Target, a bacterial DUF4411 family protein: MNKYLIDTNIFIESAYRFYAFDICPGFWEFLNKCARLDSVKSIDKVYKEITSDNPKLQDFKEQLNNRRFFLSIENISLESYAEVSQALQTMQYTDIAIKDFSKGADYFLVALAYQESYTIVTHEAKSGNNAKNTIKIPNVCESLKIDCIDIAEFLRREQARFILENTTQQES

Starting binder, a nanobody (VHH): QLQLVESGGGLVQAGGSLRLSCTASGSPFAMGWFRQGPGKEREFVAVILVIHDITYYVDSVKGRFTISRDNAKNTLYLQMNSLKSEDTAVYYCAASELGILEFRYWGKGTRVTVSS

Predicted starting complex, target first:
Amino acid sequence: MNKYLIDTNIFIESAYRFYAFDICPGFWEFLNKCARLDSVKSIDKVYKEITSDNPKLQDFKEQLNNRRFFLSIENISLESYAEVSQALQTMQYTDIAIKDFSKGADYFLVALAYQESYTIVTHEAKSGNNAKNTIKIPNVCESLKIDCIDIAEFLRREQARFILENTTQQES
Amino acid sequence: QLQLVESGGGLVQAGGSLRLSCTASGSPFAMGWFRQGPGKEREFVAVILVIHDITYYVDSVKGRFTISRDNAKNTLYLQMNSLKSEDTAVYYCAASELGILEFRYWGKGTRVTVSS
């Protein structure tokens, strides 16, 4: 069974843009199903980053939190932090970029994915090898040989299917 | 920007105990103790992730050494029990700001000598 860690931007962009709760409730039901099967997790830092004023998203994240969907970063080993830190230095990112990367959830998502062989699901796109001022999750994942996919690939791998609701049921 | 000042080193007989202290100016992400014995490279001893109070130890000191921090006093401690001659070294306090395991801030060290 595949194991996935979900980045903050998956929650935010899905709720506000791609799979709004009023347009595609099936996406959220599917994500909740994956959470119940323990195939999808995230971390406590992501929970804290979901600060939107969307009440359905806030309710959804609290339901997930009550099921221990958001893992504690205390489970990350010193060796895993060291491997990620060494990769960032080898890629020659600036000190400012590294500090910014470690302020949010991204650093810890990558470290946990390295340690436990998670696939990371993110909307972030890879940047060019000469972009040393901003660290993107896919670039770090490539260096650490961590599988890193977007939401569309996640849905395909997990065989999600969303169809238009049949509104003619009442007529039968 | 972080300044680290160690204290508590000295001469002790094997089997004895010492407590090292390190005061820090600032709010580091991680703090730790490293040591360098005669003719040896500097080695990791213990690290604490300050906010989460998560600790790590080199195998040779597990069960004998305890790292801790008093956040109110900005002070890192290393309680060293059941000391052995191979624990003889200069002990360095180190800190990392927001980059994990990039210890950029180091104290000048405090010498621990364990006699037979």
């Amino acid at each position: 069974m595949n194991k996935y860690l979900i980045d903050t931007n998956i929650f935010i962009e899905s709720a506000y843009r791609f799979y709004a709760f009023d347009i595609c409730p099936g996406f959220w039901e599917f994500l909740n199903k994956c959470a119940r099967l323990d195939s999808v997790k995230s971390i406590d830092k992501v929970y804290k980053e979901i600060t939107s004023d969307n009440p359905k998203l806030q309710d959804f994240k609290e339901q997930l939190n009550n099921r221990r969907f958001f893992l504690s970063i205390e489970n990350i080993s010193l060796e895993s932090y060291a491997e990620v830190s060494q990769a960032l230095q080898t890629m020659q990112y600036t000190d400012i970029a590294i500090k910014d990367f470690s302020k949010g959830a991204d650093y810890f998502l990558v470290a946990l994915a390295y340690q436990e062989s998670y696939t990371i699901v993110t909307h972030e796109a890879k940047s060019g090898n000469n972009a040393k001022n901003t660290i993107k999750i896919p670039n770090v994942c490539e260096s650490l040989k961590i599988d890193c996919i977007d939401i569309a690939e996640f849905l395909r791998r997990e065989q999600a299917r969303f169809i238009l609701e049949n509104t003619t049921q009442q007529e039968s | 920007q972080l300044q680290l000042v160690e204290s508590g080193g000295g001469l002790v007989q094997a089997g004895g105990s010492l407590r090292l202290s390190c005061t820090a100016s600032g709010s580091p992400f991680a703090m730790g103790w490293f040591r360098q014995g005669p003719g040896k490279e500097r080695e990791f001893v213990a690290v604490i992730l300050v906010i989460h109070d998560i600790t790590y130890y080199v195998d040779s000191v597990k069960g004998r050494f305890t790292i801790s921090r008093d956040n109110a006093k900005n002070t890192l401690y290393l309680q060293m029990n059941s000391l052995k001659s191979e624990d003889t070294a200069v002990y360095y306090c180190a800190a990392s700001e927001l980059g994990i395991l990039e210890f950029r801030y180091w104290g000048k060290g405090t010498r621990v000598t364990v006699s037979s």

The site was largely helical. It included the target's hydrophobic and aromatic Ile73, Leu78, Tyr81, Ala82, Ile98, Tyr107 and Phe108, its polar Lys45, Glu74, Ser85, Gln89, Asp95, Lys99 and Ser102, and the backbone of Ile76 in a loop. Residues are numbered sequentially along each chain, not by an antibody scheme.

All structures and binding outcomes described here were computed rather than measured. Each design was made from, and compared with, the best one so far, called the template.

## Design 1: Tyr56 and Arg104

With Tyr56→Leu/Arg104→His in the starting nanobody, predicted binding was unchanged. Tyr56 had hydrogen-bonded to the backbone of target Ile76 and rested against Ser77 and Leu78, whereas leucine lost that bond and lay against Leu78 and Tyr81. His104 gave up arginine's salt bridge to target Asp95 and only grazed Gln89.

Elsewhere, contacts with target Ile73 and Glu74 were lost, while others formed with Lys45, Ile98 and Lys103. Gains may have offset losses, and neither edit was kept.

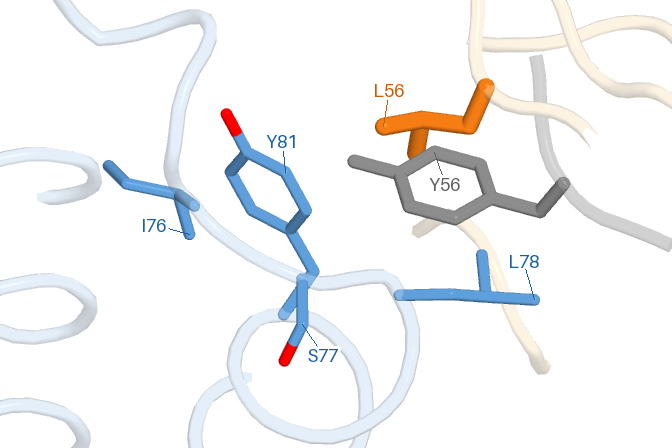
Tyr56→Leu, with the old side chain in gray, the new one in orange, and target Ile76, Ser77, Leu78 and Tyr81 in blue. The close-ups each come from a single predicted structure, whose polar contacts are dashed; the description keeps to bonds found in a majority of the models.

## Design 2: Gly99

Gly99→Ile scored level with the template. Glycine had only brushed target Ser102, while isoleucine reached Ser85, Ile98 and Tyr107. The contacts did not explain why this extra packing brought no benefit. Gly99 stayed.

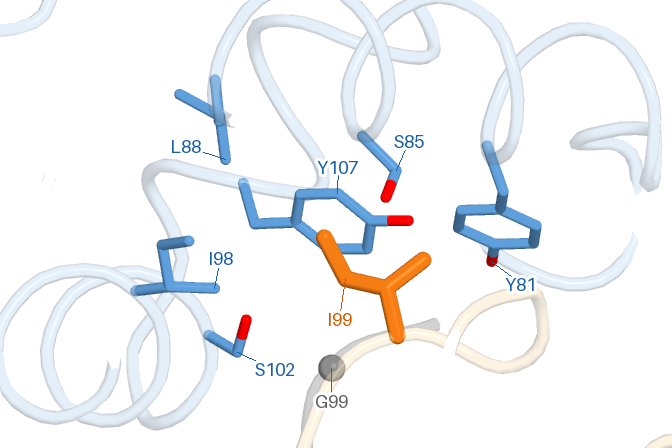
Gly99→Ile among target Ser85, Ile98, Ser102 and Tyr107.

## Design 3: Val47

Val47→Tyr was predicted to destabilize the complex and was dropped. Valine had made marginal contact with target Leu78, and the variant could not be placed reliably on the target. There may have been too little room for an aromatic ring.

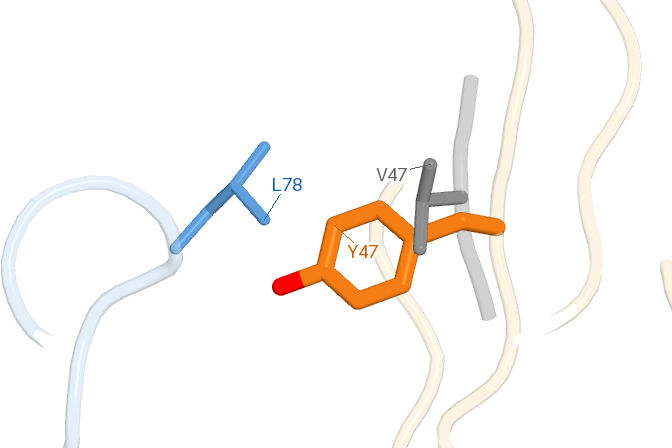
Val47→Tyr beside target Leu78.

## Design 4: Ile54

Ile54→Trp was expected to reduce affinity. Isoleucine had leaned on target Glu74, but with tryptophan no dependable binding arrangement emerged. The much larger indole was perhaps hard to accommodate, and the template kept Ile54.

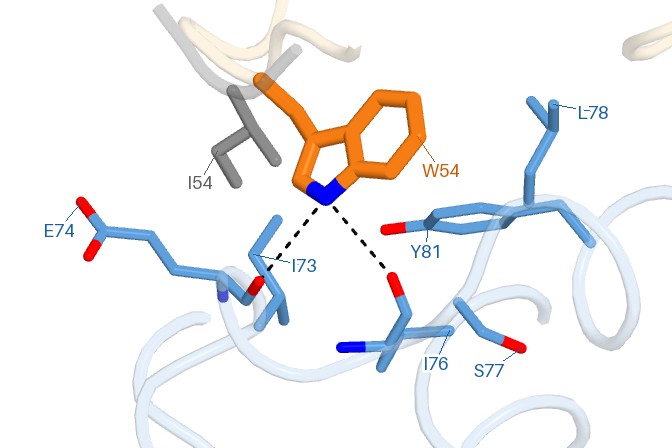
Ile54→Trp with target Ile73, Glu74 and their neighbors.

## Design 5: Ile54 and Ile100

Predicted binding was reduced by Ile54→His/Ile100→Met. In the template, Ile54 met target Glu74, and Ile100 lightly touched Ser85 and Tyr107. The variant's position on the target was uncertain, so the effect of the more polar histidine could not be separated from that of the more flexible methionine. Both were discarded.

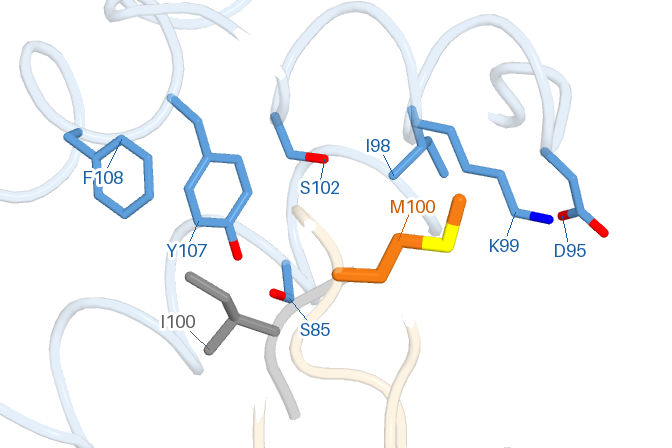
Ile100→Met, with the variant laid onto the template's pose, near target Ser85, Ile98 and Tyr107.

## Design 6: Phe29

Phe29→Glu made no appreciable difference to predicted binding. The ring's contact with target Phe108 disappeared, and glutamate only skimmed Lys99 and Ser102. Binder His52 gained a hydrogen bond to target Lys45, which may have compensated. The edit was not carried forward.

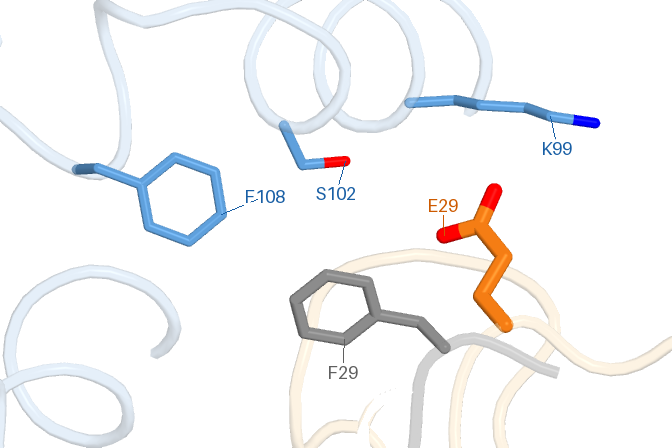
Phe29→Glu near target Lys99, Ser102 and Phe108.

## Design 7: His52, Ile54 and Leu98

His52→Met/Ile54→Ser/Leu98→Gln scored below the template and was set aside. The original residues had sat against target Ile73, Glu74 and Lys99, respectively, and the variant gave no trustworthy complex to compare. Replacing two aliphatic side chains with polar ones may have cost packing, but no single edit could be blamed.

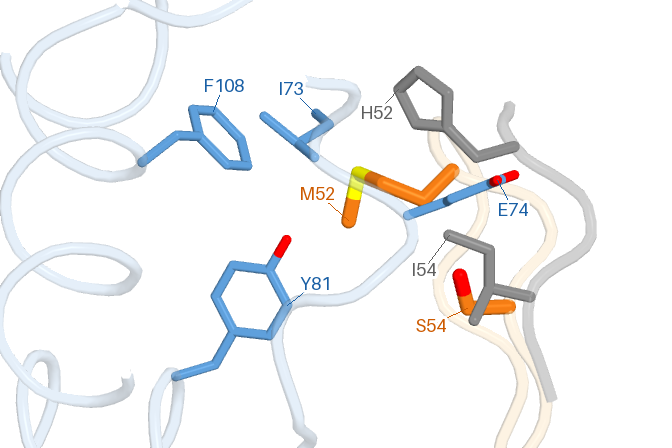
His52→Met/Ile54→Ser with target Ile73, Glu74, Tyr81 and Phe108.

## Design 8: Leu101

Leu101→Trp left expected affinity about where it was. Leucine had covered target Leu78, Tyr81 and Ala82. Tryptophan held Leu78 and Ala82 but lost Tyr81, while binder Ile100 picked up Leu78. This patch seemed to tolerate extra bulk without rewarding it, and Leu101 remained.

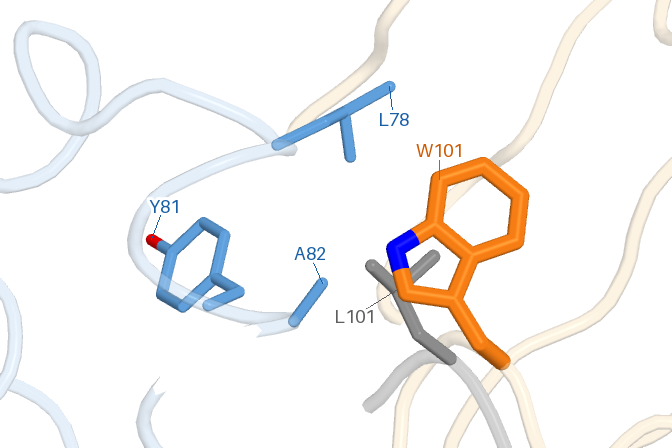
Leu101→Trp against target Leu78, Tyr81 and Ala82.

## Design 9: Phe29

Phe29→Tyr was predicted to boost binding. The ring exchanged its contact with target Phe108 for one with Ser102. Binder His52 gained a hydrogen bond to target Lys45 and left Ile73, and binder Ile54 left Glu74.

The Lys45 bond had also appeared in designs 1 and 6 without a net benefit, so it was unlikely to be the whole explanation. A ring tipped with a hydroxyl may have suited the polar surroundings of Ser102 better than either phenylalanine or glutamate. This design became the template.

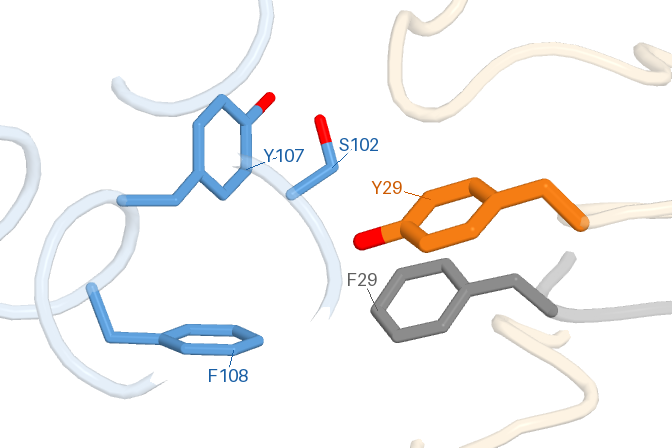
Phe29→Tyr beside target Ser102, Tyr107 and Phe108.

## Design 10: Tyr56 and Gly99

Tyr56→Glu/Gly99→Asp was predicted to diminish binding sharply. Tyr56 had bonded to the backbone of target Ile76 and contacted Ser77, Leu78 and Tyr81, while Gly99 lay just within reach of Ser85, Ile98, Ser102 and Tyr107. The variant had no well-defined placement.

Both positions had accepted aliphatic residues earlier, which suggested a cost for stripping water from carboxylates beside hydrophobic surface. Either edit or both could have been responsible, and neither was kept.

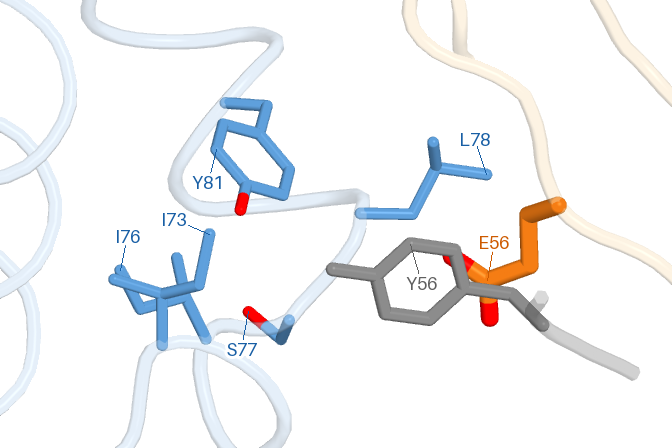
Tyr56→Glu with target Ile76, Ser77, Leu78 and Tyr81.

## Design 11: Gly99 and Ile100

Predicted binding was improved by Gly99→Leu/Ile100→Pro. Leu99 settled against target Ser85, Ile98 and Tyr107, which glycine had scarcely reached. Position 100 moved from target Ser85 and Gln89 to the rings of Tyr81 and Tyr107. The backbone of binder Leu98 also gained a hydrogen bond to target Ser102, while binder Tyr56 lost Ser77.

Proline restricts a loop's backbone and often stacks well on aromatic rings, so it may have helped seat this loop. Similar packing at position 99 had not been enough in design 2, but this comparison could not divide the credit. Both edits joined Tyr29 in the template.

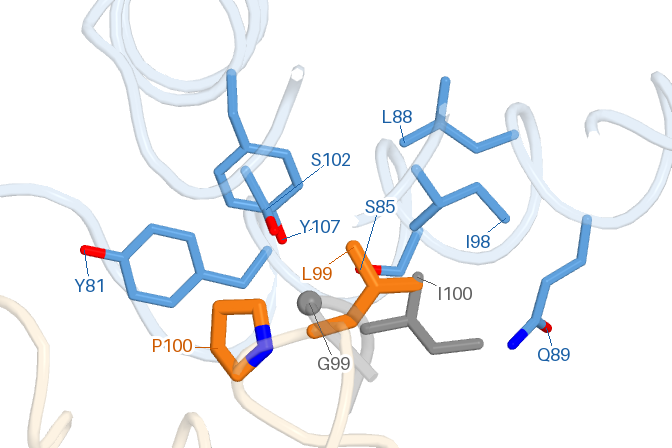
Gly99→Leu/Ile100→Pro among target Tyr81, Ser85, Ile98 and Tyr107.

## Design 12: Ile51, His52 and Leu101

Ile51→Glu/His52→Tyr/Leu101→Val was expected to enhance affinity. Ile51 had touched target Lys103, whereas glutamate found no lasting partner. Tyr52 preserved histidine's hydrogen bond to target Lys45 and its contact with Phe108. It gave up Lys103 and a bond to the Ser102 backbone, and added packing against Lys45 and Ile73.

Val101 kept target Ala82 and traded Leu78 for Tyr81. Meanwhile binder Val47 closed on target Leu78, and binder Leu99 lost Ser85. Tyrosine's combination of a broad ring and a hydroxyl was a plausible source of the gain, although no edit was tested alone. All three entered the template.

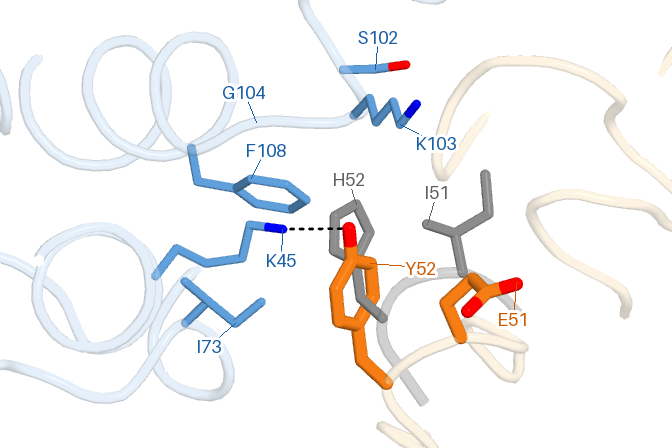
Ile51→Glu/His52→Tyr near target Lys45, Ile73, Lys103 and Phe108.

## Design 13: Pro100

Pro100→Val scored about the same as the template. Valine stayed against target Tyr81 and Tyr107 and added a hydrogen bond from its backbone to Tyr107. Binder Tyr29 and Leu99 gained contacts, but binder Val47 and Leu49 parted from target Leu78 and Tyr81. A compact side chain could apparently stand in for the proline ring, though Pro100 was retained.

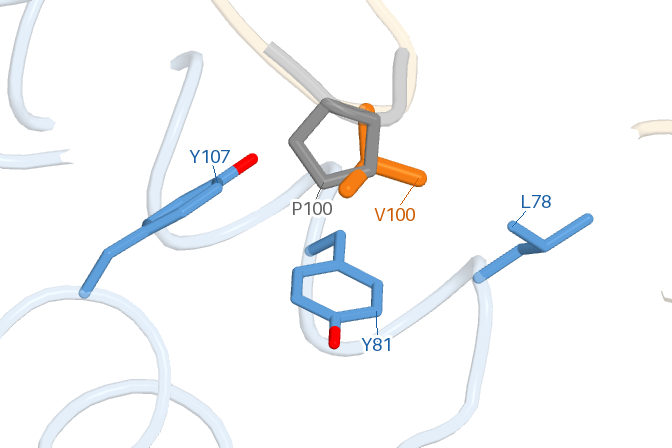
Pro100→Val with target Leu78, Tyr81 and Tyr107.

## Design 14: Pro100

Pro100→Ile, a return to the starting residue, reduced predicted binding. Isoleucine contacted target Phe108 as well as Tyr81 and Tyr107, and binder Leu99 regained Ser85. However, binder Val47, Leu49 and Leu98 lost target Leu78, Tyr81 and Ile98, respectively.

Isoleucine is one carbon larger than valine and did not form the same backbone bond, so it may have displaced its neighbors with too little in return. This single edit showed that proline was preferred to isoleucine in this setting, and Pro100 stayed.

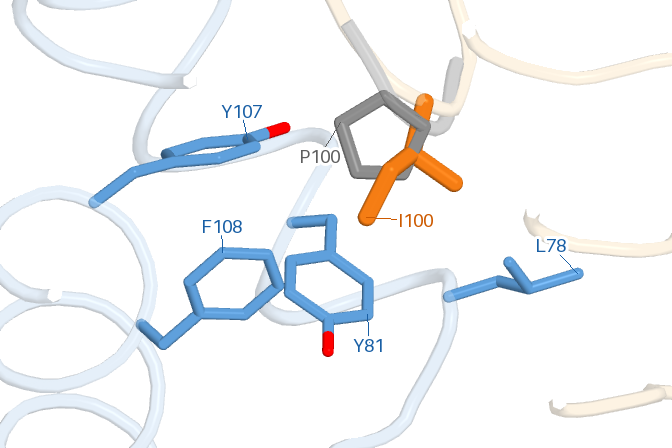
Pro100→Ile with target Leu78, Tyr81, Tyr107 and Phe108.

## Design 15: Leu98 and Glu102

After Leu98→Tyr/Glu102→Asp, predicted binding was essentially unchanged. Tyr98 maintained the contacts with target Asp95 and Lys99 and the backbone bond to Ser102, but lost Ile98. The shorter Asp102 still hydrogen-bonded to target Gln89, without glutamate's packing against Ser85 and Gln89. The preserved bonds may have mattered more than the lost packing. Neither edit was adopted.

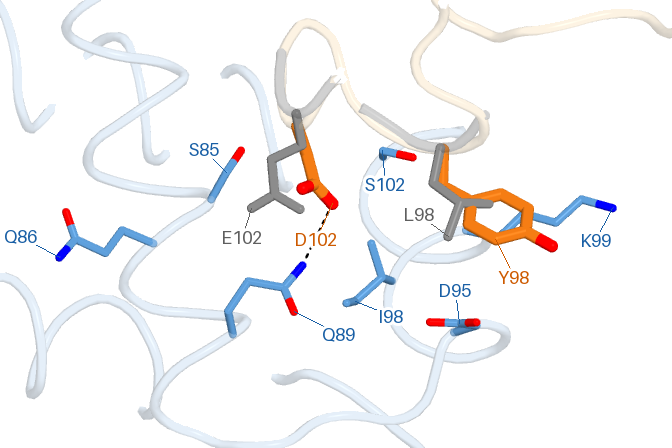
Leu98→Tyr/Glu102→Asp near target Ser85, Gln89, Asp95, Ile98, Lys99 and Ser102.

## What the predictions favored

Design 12 was the best overall and scored far above the starting nanobody. It carried Phe29→Tyr/Ile51→Glu/His52→Tyr/Gly99→Leu/Ile100→Pro/Leu101→Val, and its interface was modelled with confidence.

Final sequence: QLQLVESGGGLVQAGGSLRLSCTASGSPYAMGWFRQGPGKEREFVAVILVEYDITYYVDSVKGRFTISRDNAKNTLYLQMNSLKSEDTAVYYCAASELLPVEFRYWGKGTRVTVSS

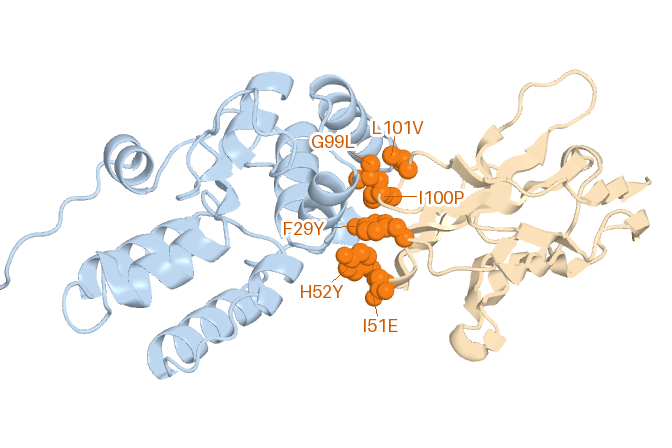
The whole final complex, with the target in pale blue, the binder in pale orange and the side chains that differ from the start as orange spheres.

The predictions favored a hydrophobic stretch at binder positions 98 to 101, spread over target Tyr81, Ala82, Ile98 and Tyr107. Position 100 did best with a compact residue, proline or valine. Leucine fitted at 99 alongside it, while aromatic bulk at 98 or 101 brought no evident gain. Hydrogen bonds flanked this stretch, from the backbone of binder Leu98 to target Ser102 and from an acidic residue at binder position 102 to target Gln89.

Where the target mixed polar groups with hydrophobic surface, the favored design used tyrosines. Binder Tyr29 bonded to the target's Ser102 backbone, Tyr52 to Lys45, and Tyr56 to the Ile76 backbone, although only Tyr29 was supported by a single edit. Binder Phe44, Val47 and Leu49 supplied nonpolar cover for target Leu78 and Tyr81, and binder Ile54 lay against Ile73 and Glu74.

The predictions argued against tyrosine at binder position 47, isoleucine at 100 and paired acidic residues at 56 and 99. They also favored leaving Ile54 alone, since every design that replaced it scored below its template.